# Side-chain edits in a minibinder against an archaeal single-stranded DNA-binding protein

The target was a single-stranded DNA-binding protein from Archaea.

Target sequence: MKKNKQEYETNETLVVVEERVGNTPEKKFRAGAVSATVWANRGQNQQGEPTEYKTISLERNYTDKEGKWQSTNSFRVNDLPKAKLVLEKAYEFLVLSA

Starting binder sequence: SDAEIEAVLDALQRVIQAIMDLLNEFERDVAAGEESGKGLSRAEAIRRLKQLIRRLDELMAMLEELDQ

Predicted structure:
Amino acid sequence: MKKNKQEYETNETLVVVEERVGNTPEKKFRAGAVSATVWANRGQNQQGEPTEYKTISLERNYTDKEGKWQSTNSFRVNDLPKAKLVLEKAYEFLVLSA
Amino acid sequence: SDAEIEAVLDALQRVIQAIMDLLNEFERDVAAGEESGKGLSRAEAIRRLKQLIRRLDELMAMLEELDQ
């Protein structure tokens, strides 16, 4: 059922994106604490032939009370311009380098 | 008002999620069924992404105005 993230962020969480972590990280785009990661995955086409496809995850990094870096997929209003930027770059990467 | 702000924040949530869904759906369609011709074309995906980015910008501008 549920993971326990609510101890910190219930009051400040604005946007939570669905996590889509893939097999192998291929490229990461950062804007401050916000990053988009392009993952390389293996799959099969309708003929059963091996294929490769990519997925994108979006995360925010922050330091906890002890100074350790943590990640989350929840975002605040001030994170959104940076999220927009890294998503655009991930898209350009997918379209141009595919 | 607070209700207007909340509505804009909800719309922002949906737009960000739609962008993520579009990017991931486009890649899966290409990998799984590019020969079927039923997948999202590259040109259509680009157009939809530009529309979503524009909507994101509009919503962020609306939020700034409501915060004044």

All structures and binding outcomes described here were predicted by computation, and none was measured.

## N24F

Binder N24, in helix 1, was replaced with phenylalanine. The asparagine had rested against target R20 and T55 and formed a hydrogen bond to the backbone of I56. In the predictions, the edit seemed to hurt binding. The mutant could not be placed reliably on the target, so its contacts were unknown, although a phenyl ring cannot supply the amide's hydrogen bond.

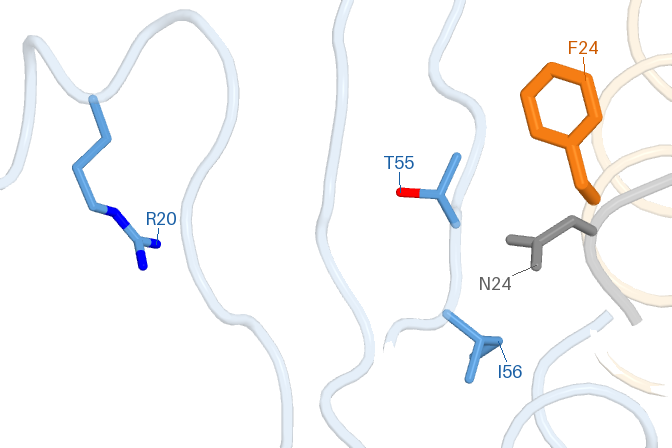
N24F near target R20, T55 and I56, with the old side chain in gray, the new one in orange and target residues in blue. The close-ups each come from a single predicted structure, whose polar contacts are dashed; only those that persist from model to model count as bonds in the text.

## N24W

Tryptophan was substituted for the same asparagine, beside the target's I56 backbone. Relative to the parent sequence, N24W was predicted to bind worse. Again no dependable arrangement emerged. A large ring may be hard to accommodate where a compact polar group meets a strand.

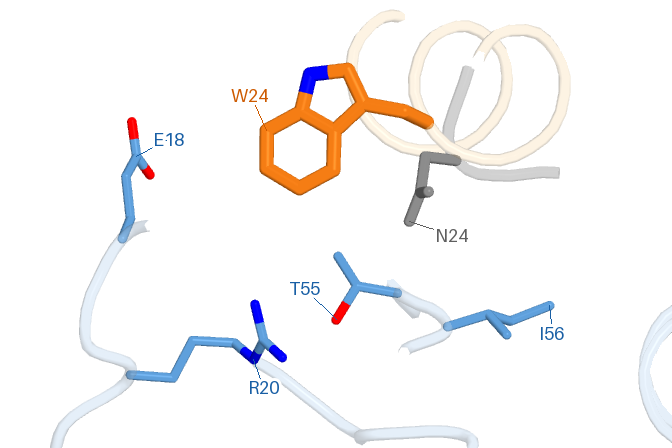
N24W beside target E18, R20, T55 and I56.

## L49F

In helix 2, binder L49, which lay against target Y91, became phenylalanine. After this edit, the binder was predicted to hold the target far more tightly, and the mutant became the parent sequence.

F49 touched both E88 and Y91 on the target helix. Binder F26 gained contact with target V95, while binder I46 reached L96 and R42 hydrogen-bonded to its backbone; binder I53 lost target E88. The broad ring probably covered the helix surface better than leucine and helped seat neighbouring side chains.

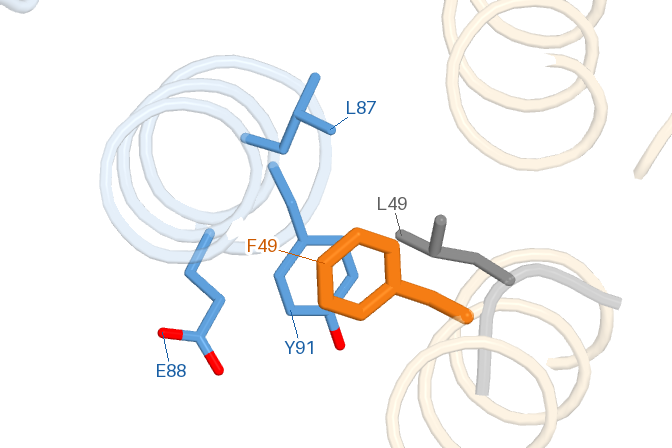
L49F with target L87, E88 and Y91.

## Q13D

Binder Q13, a helix 1 residue touching target V15, was changed to aspartate. With Q13D in place, the modelled binder fell far short of the parent sequence. D13 found no lasting partner, and binder R42 and I46 lost target L96, although binder L23 gained L94. A shorter, charged side chain was probably a poor match for a nonpolar neighbour, since a carboxylate is costly to withdraw from water.

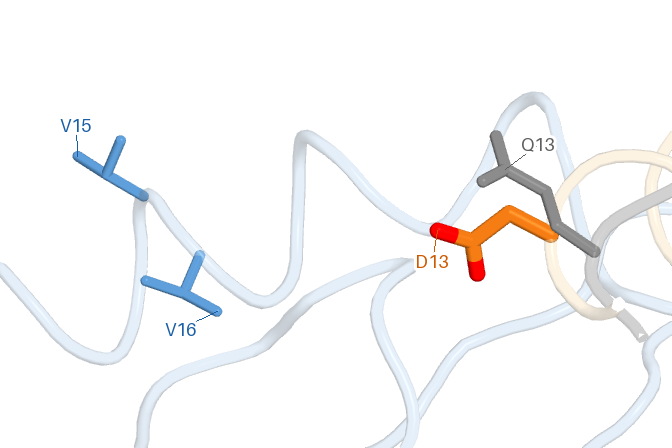
Q13D near target V15 and V16.

## N24K

Lysine replaced binder N24, which in this parent sequence touched target R20 and I56 and bonded to the I56 backbone. The edit seemed to hurt predicted binding severely. K24 formed a salt bridge with target E19, but the backbone bond disappeared, as did the contacts of binder A31 with target Y53 and of binder R42 and I46 with L96. The ion pair and new contacts at target V95 and E88 apparently could not replace the close fit of asparagine.

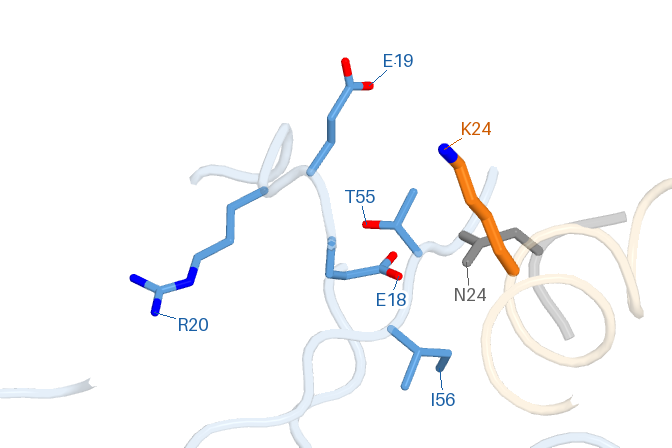
N24K among target E18, E19, R20, T55 and I56.

## E27F+F49N

This mutant altered both helices. Binder E27 had lain against target K54 and L94, and binder F49 against E88 and Y91. Relative to the parent sequence, the pair was expected to bind far worse.

F27 retained only L94, and N49 only Y91. Among other shifts, binder I19 and F26 parted from target L87 and V95, respectively. Exchanging the ring at position 49 for a small amide was a plausible cause, but neither edit was tested alone.

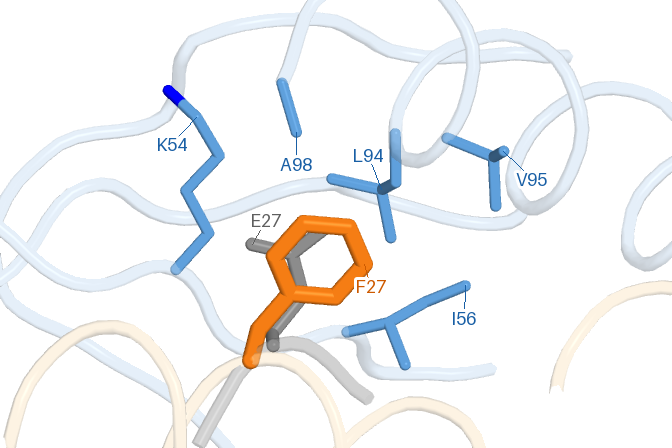
E27F with target K54, I56, L94, V95 and A98.

## L9I+Q13Y

Both edits fell early in helix 1, where binder L9 grazed target V77 and Q13 touched V15. After L9I+Q13Y, the computed hold on the target was looser than that of the parent sequence.

The binder shifted position. I9 met target Y8 and V77, while Y13 met Y8 and L80 and hydrogen-bonded to the F75 backbone. Further contacts appeared, but binder R42 and I46 lost target L96. The rearrangement may have cost more than it gained, though the share of each edit was unresolved.

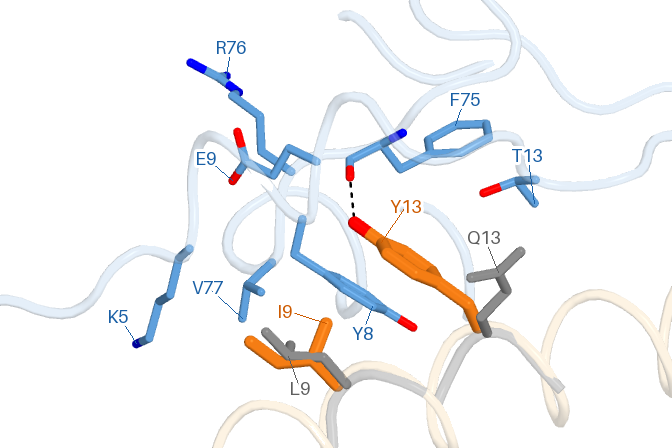
L9I+Q13Y near target Y8, F75, R76 and V77, with the old binder superimposed on the new pose.

## F49Q

Glutamine took the place of binder F49, whose ring lay across target E88 and Y91. With F49Q in place, the binder was predicted to underperform the parent sequence by a wide margin. Its placement was too uncertain for contacts to be assigned. The result was consistent with a preference for a large nonpolar surface here, which a flexible amide cannot offer.

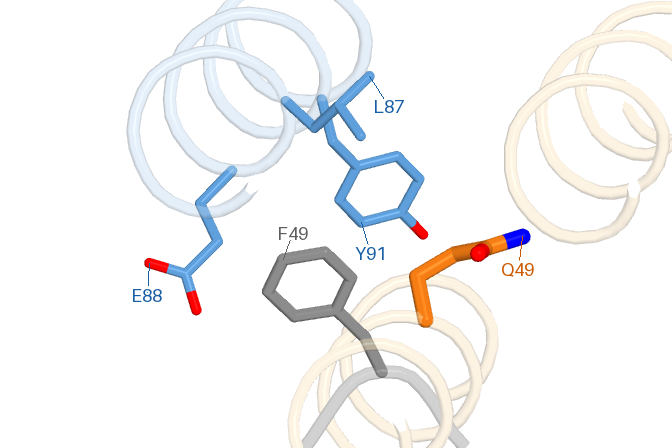
F49Q beside target L87, E88 and Y91.

## M20V

Binder M20, midway along helix 1, was shortened to valine. Methionine had reached target I56, S57, L58 and L87. The edit seemed to help binding in the predictions and was carried forward alongside L49F.

V20 touched only target L58, so the contacts alone did not explain the gain. One possibility was that a compact side chain fitted more easily against the strand and gave up less freedom of movement than methionine.

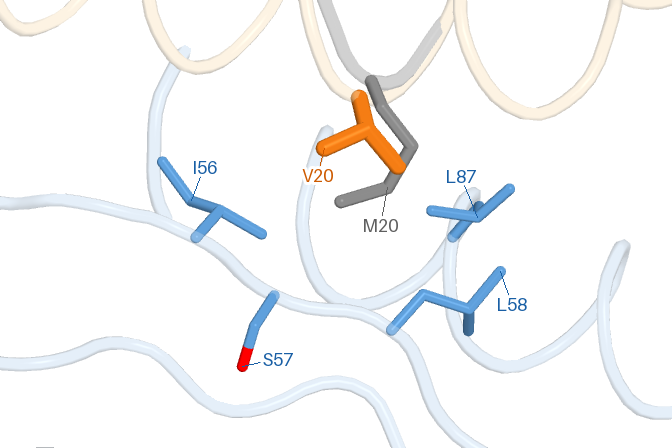
M20V with target I56, S57, L58 and L87.

## E27D

Binder E27, now in contact with target K54, I56 and L94, was trimmed to aspartate. Relative to the parent sequence, E27D was computed to bind worse.

The binder moved, and D27 lay against target Y53 and K54, with a hydrogen bond to the K54 backbone. It no longer reached I56 or L94. Binder L23 and F26 picked up L94, but I46 lost target L96. Because the charge was unchanged, the difference probably arose from side-chain geometry and the altered seating.

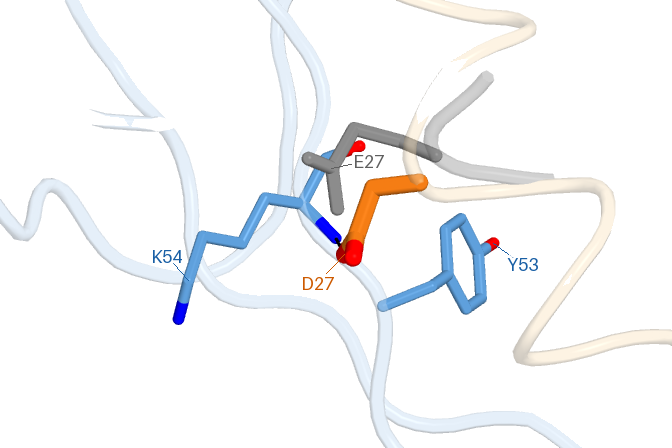
E27D near target Y53 and K54, with the old binder overlaid on the new pose.

## A31V

Late in helix 1, binder A31, which touched target Y53, was enlarged to valine. After A31V, the binder was expected to hold on about as tightly as the parent sequence, and the edit was not kept. V31 contacted target L94, S97 and A98 instead. Elsewhere, binder Q13 and I16 gained target V16 and V17, while I16 lost F75, E27 lost L94 and I46 lost Y91. These exchanges may have cancelled out.

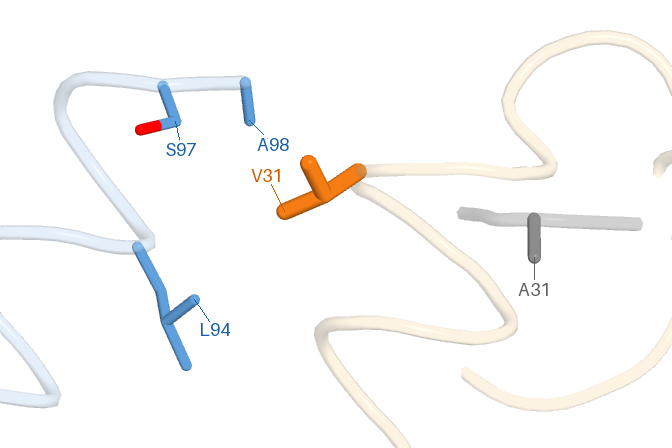
A31V with target L94, S97 and A98, the old binder being superimposed on the new pose.

## L12A+D67M

Binder L12 in helix 1 had rested on target L80, whereas D67, near the end of helix 2, only brushed V77. With L12A+D67M in place, the binder was predicted to outbind the parent sequence, and both edits were adopted.

A12 still touched L80, and M67 settled against V77. Binder L9 now engaged both of these target residues, and Q13 hydrogen-bonded to the target's F75 backbone, while binder E27 lost I56. Alanine may have allowed a closer approach, and methionine should suit a valine neighbour better than aspartate, but their contributions could not be separated.

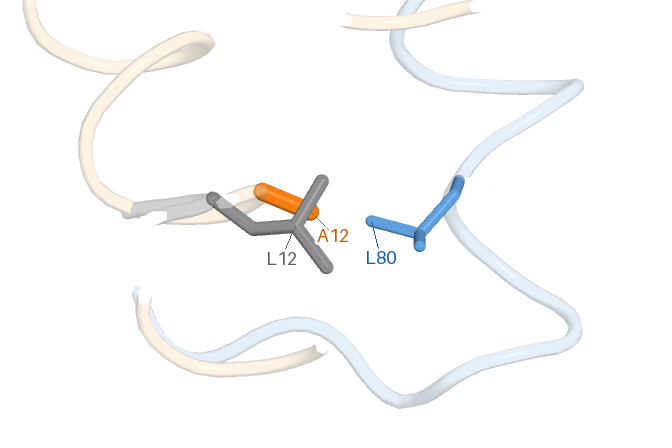
L12A beside target L80.

## I53Y+L63M

These edits lay in helix 2, where binder I53 touched target K84 and L63 touched V77. Together they seemed not to matter for predicted binding, and the parent sequence was retained. The new tyrosine kept K84, reached target E88 and hydrogen-bonded to it, while M63 stayed on V77. Binder M60 gained K84, but F49 lost target L87, possibly offsetting the additions.

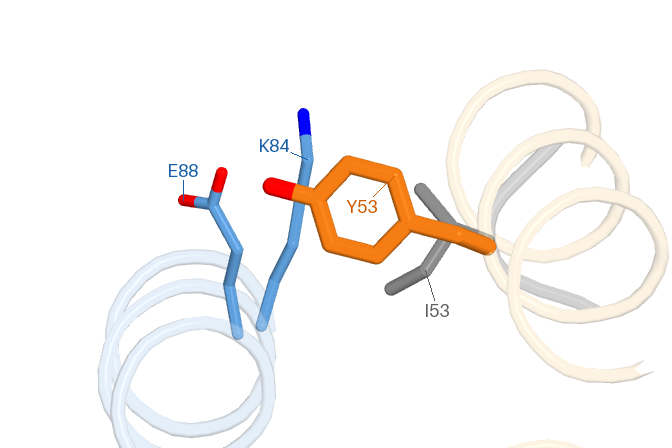
I53Y with target K84 and E88.

## L9M+E27T

In helix 1, binder L9, lying on target V77 and L80, became methionine, and E27, lying on K54 and L94, became threonine. The mutant was predicted to bind about the same as the parent sequence and was set aside.

M9 added target F75 and R76 to the existing contacts. T27 kept both partners and bonded to the K54 backbone. Unless the edits compensated for each other, position 27 apparently did not require a negative charge.

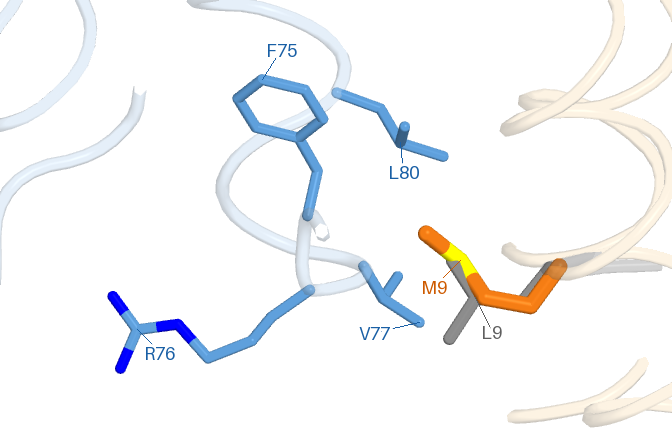
L9M among target F75, R76, V77 and L80.

## F26Y+A31F

Binder F26, against target V95, gained a hydroxyl group, and binder A31, against target Y53, gained a ring. After these helix 1 edits, the modelled grip was about as tight as that of the parent sequence, and neither was retained. Each residue kept its partner, and binder L23 added target L94. These positions seemed to have room for extra bulk without any clear benefit from it.

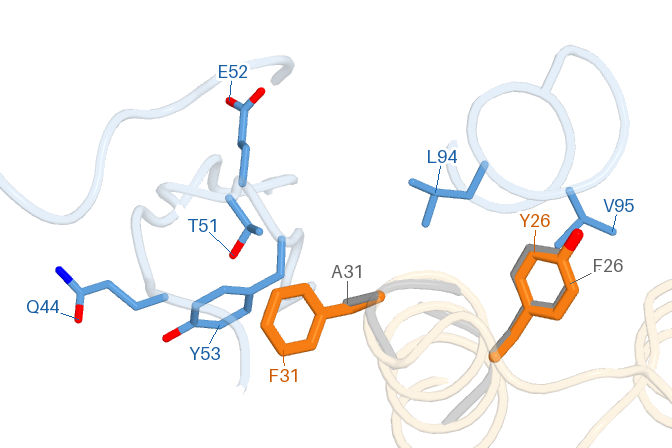
F26Y+A31F near target E52, Y53, L94 and V95.

## N24S+L63M

Serine replaced binder N24, which bonded to the target's I56 backbone, and methionine replaced binder L63, which touched V77. With both in place, the binder appeared in the predictions to underperform the parent sequence.

S24 preserved the hydrogen bond and touched target T55, and M63 remained on V77. Despite gains elsewhere, binder E27, I46 and F49 lost target L94, L96 and L87, respectively. Since L63M had been tolerated alongside I53Y, serine was the likelier cause, perhaps because its shorter reach changed how the helices sat.

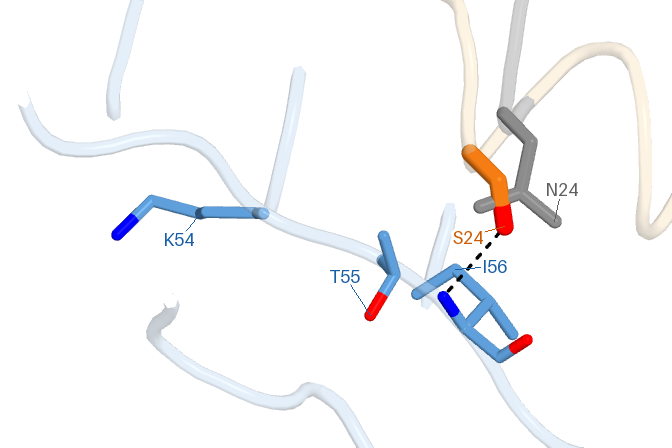
N24S beside target K54, T55 and I56.

## I53Y

Binder I53, next to target K84, was changed to tyrosine on its own. The edit seemed to make no appreciable difference to computed binding and was not kept. The tyrosine again touched target K84 and E88 and hydrogen-bonded to E88, and binder F49 again lost L87. That exchange therefore did not depend on L63M, and the new polar bond may simply have balanced the lost nonpolar contact.

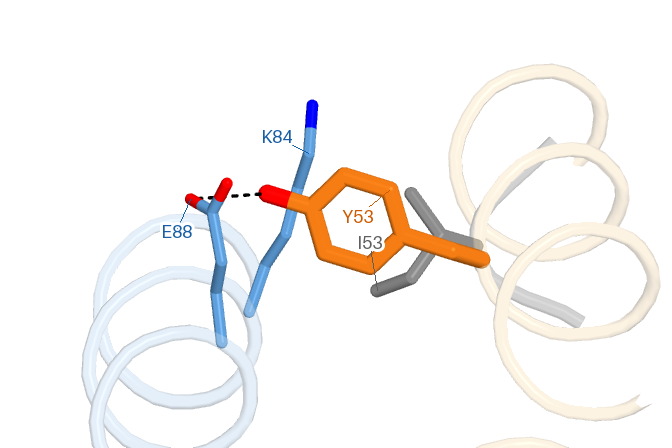
The single edit I53Y near target K84 and E88.

## L12A+M20V+L49F+D67M

The best design in the series combined these edits. It was predicted to bind far better than the starting sequence, and its interface was modelled with confidence.

Final binder sequence: SDAEIEAVLDAAQRVIQAIVDLLNEFERDVAAGEESGKGLSRAEAIRRFKQLIRRLDELMAMLEELMQ

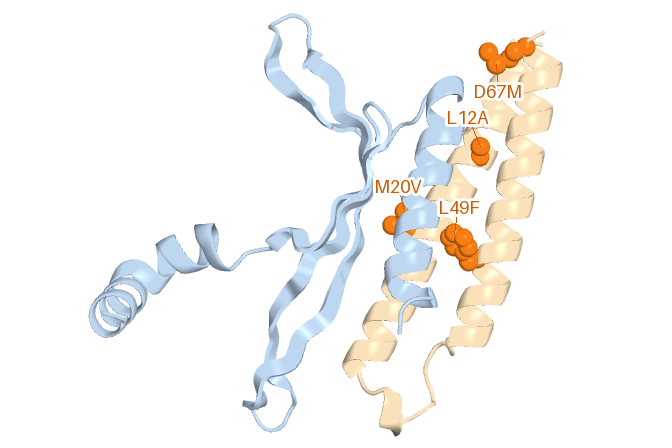
The whole final complex, with the target in pale blue, the binder in pale orange and the side chains changed by L12A+M20V+L49F+D67M as orange spheres.

## What the target wanted from a binder

The predictions favored a largely nonpolar face along the target helix from V77 to L96. The clearest preference was for phenylalanine at binder position 49, against target L87, E88 and Y91. Around it, binder I19, L23, F26 and I46 supplied hydrophobic contacts, R42 bonded to the target's V95 backbone, and D57 paired with target K84. Near target V77, L80 and P81, the favored binder surface comprised L9, M60 and L63, together with the jointly introduced A12 and M67.

Along the target's strand and loop residues, the predictions favored precise fit: compact valine at binder position 20, asparagine at 24 bonding to the target's I56 backbone, and glutamine at 13 bonding to that of F75. Binder position 27 did best with a side chain touching both target K54 and L94.

They disfavored polar amides at binder position 49, aspartate at 13 or 27, and aromatic residues, lysine and probably serine at 24. Extra bulk at 26, 31 or 53 brought no predicted advantage, and a new hydrogen bond or salt bridge was no assurance of improvement when existing contacts were lost with it.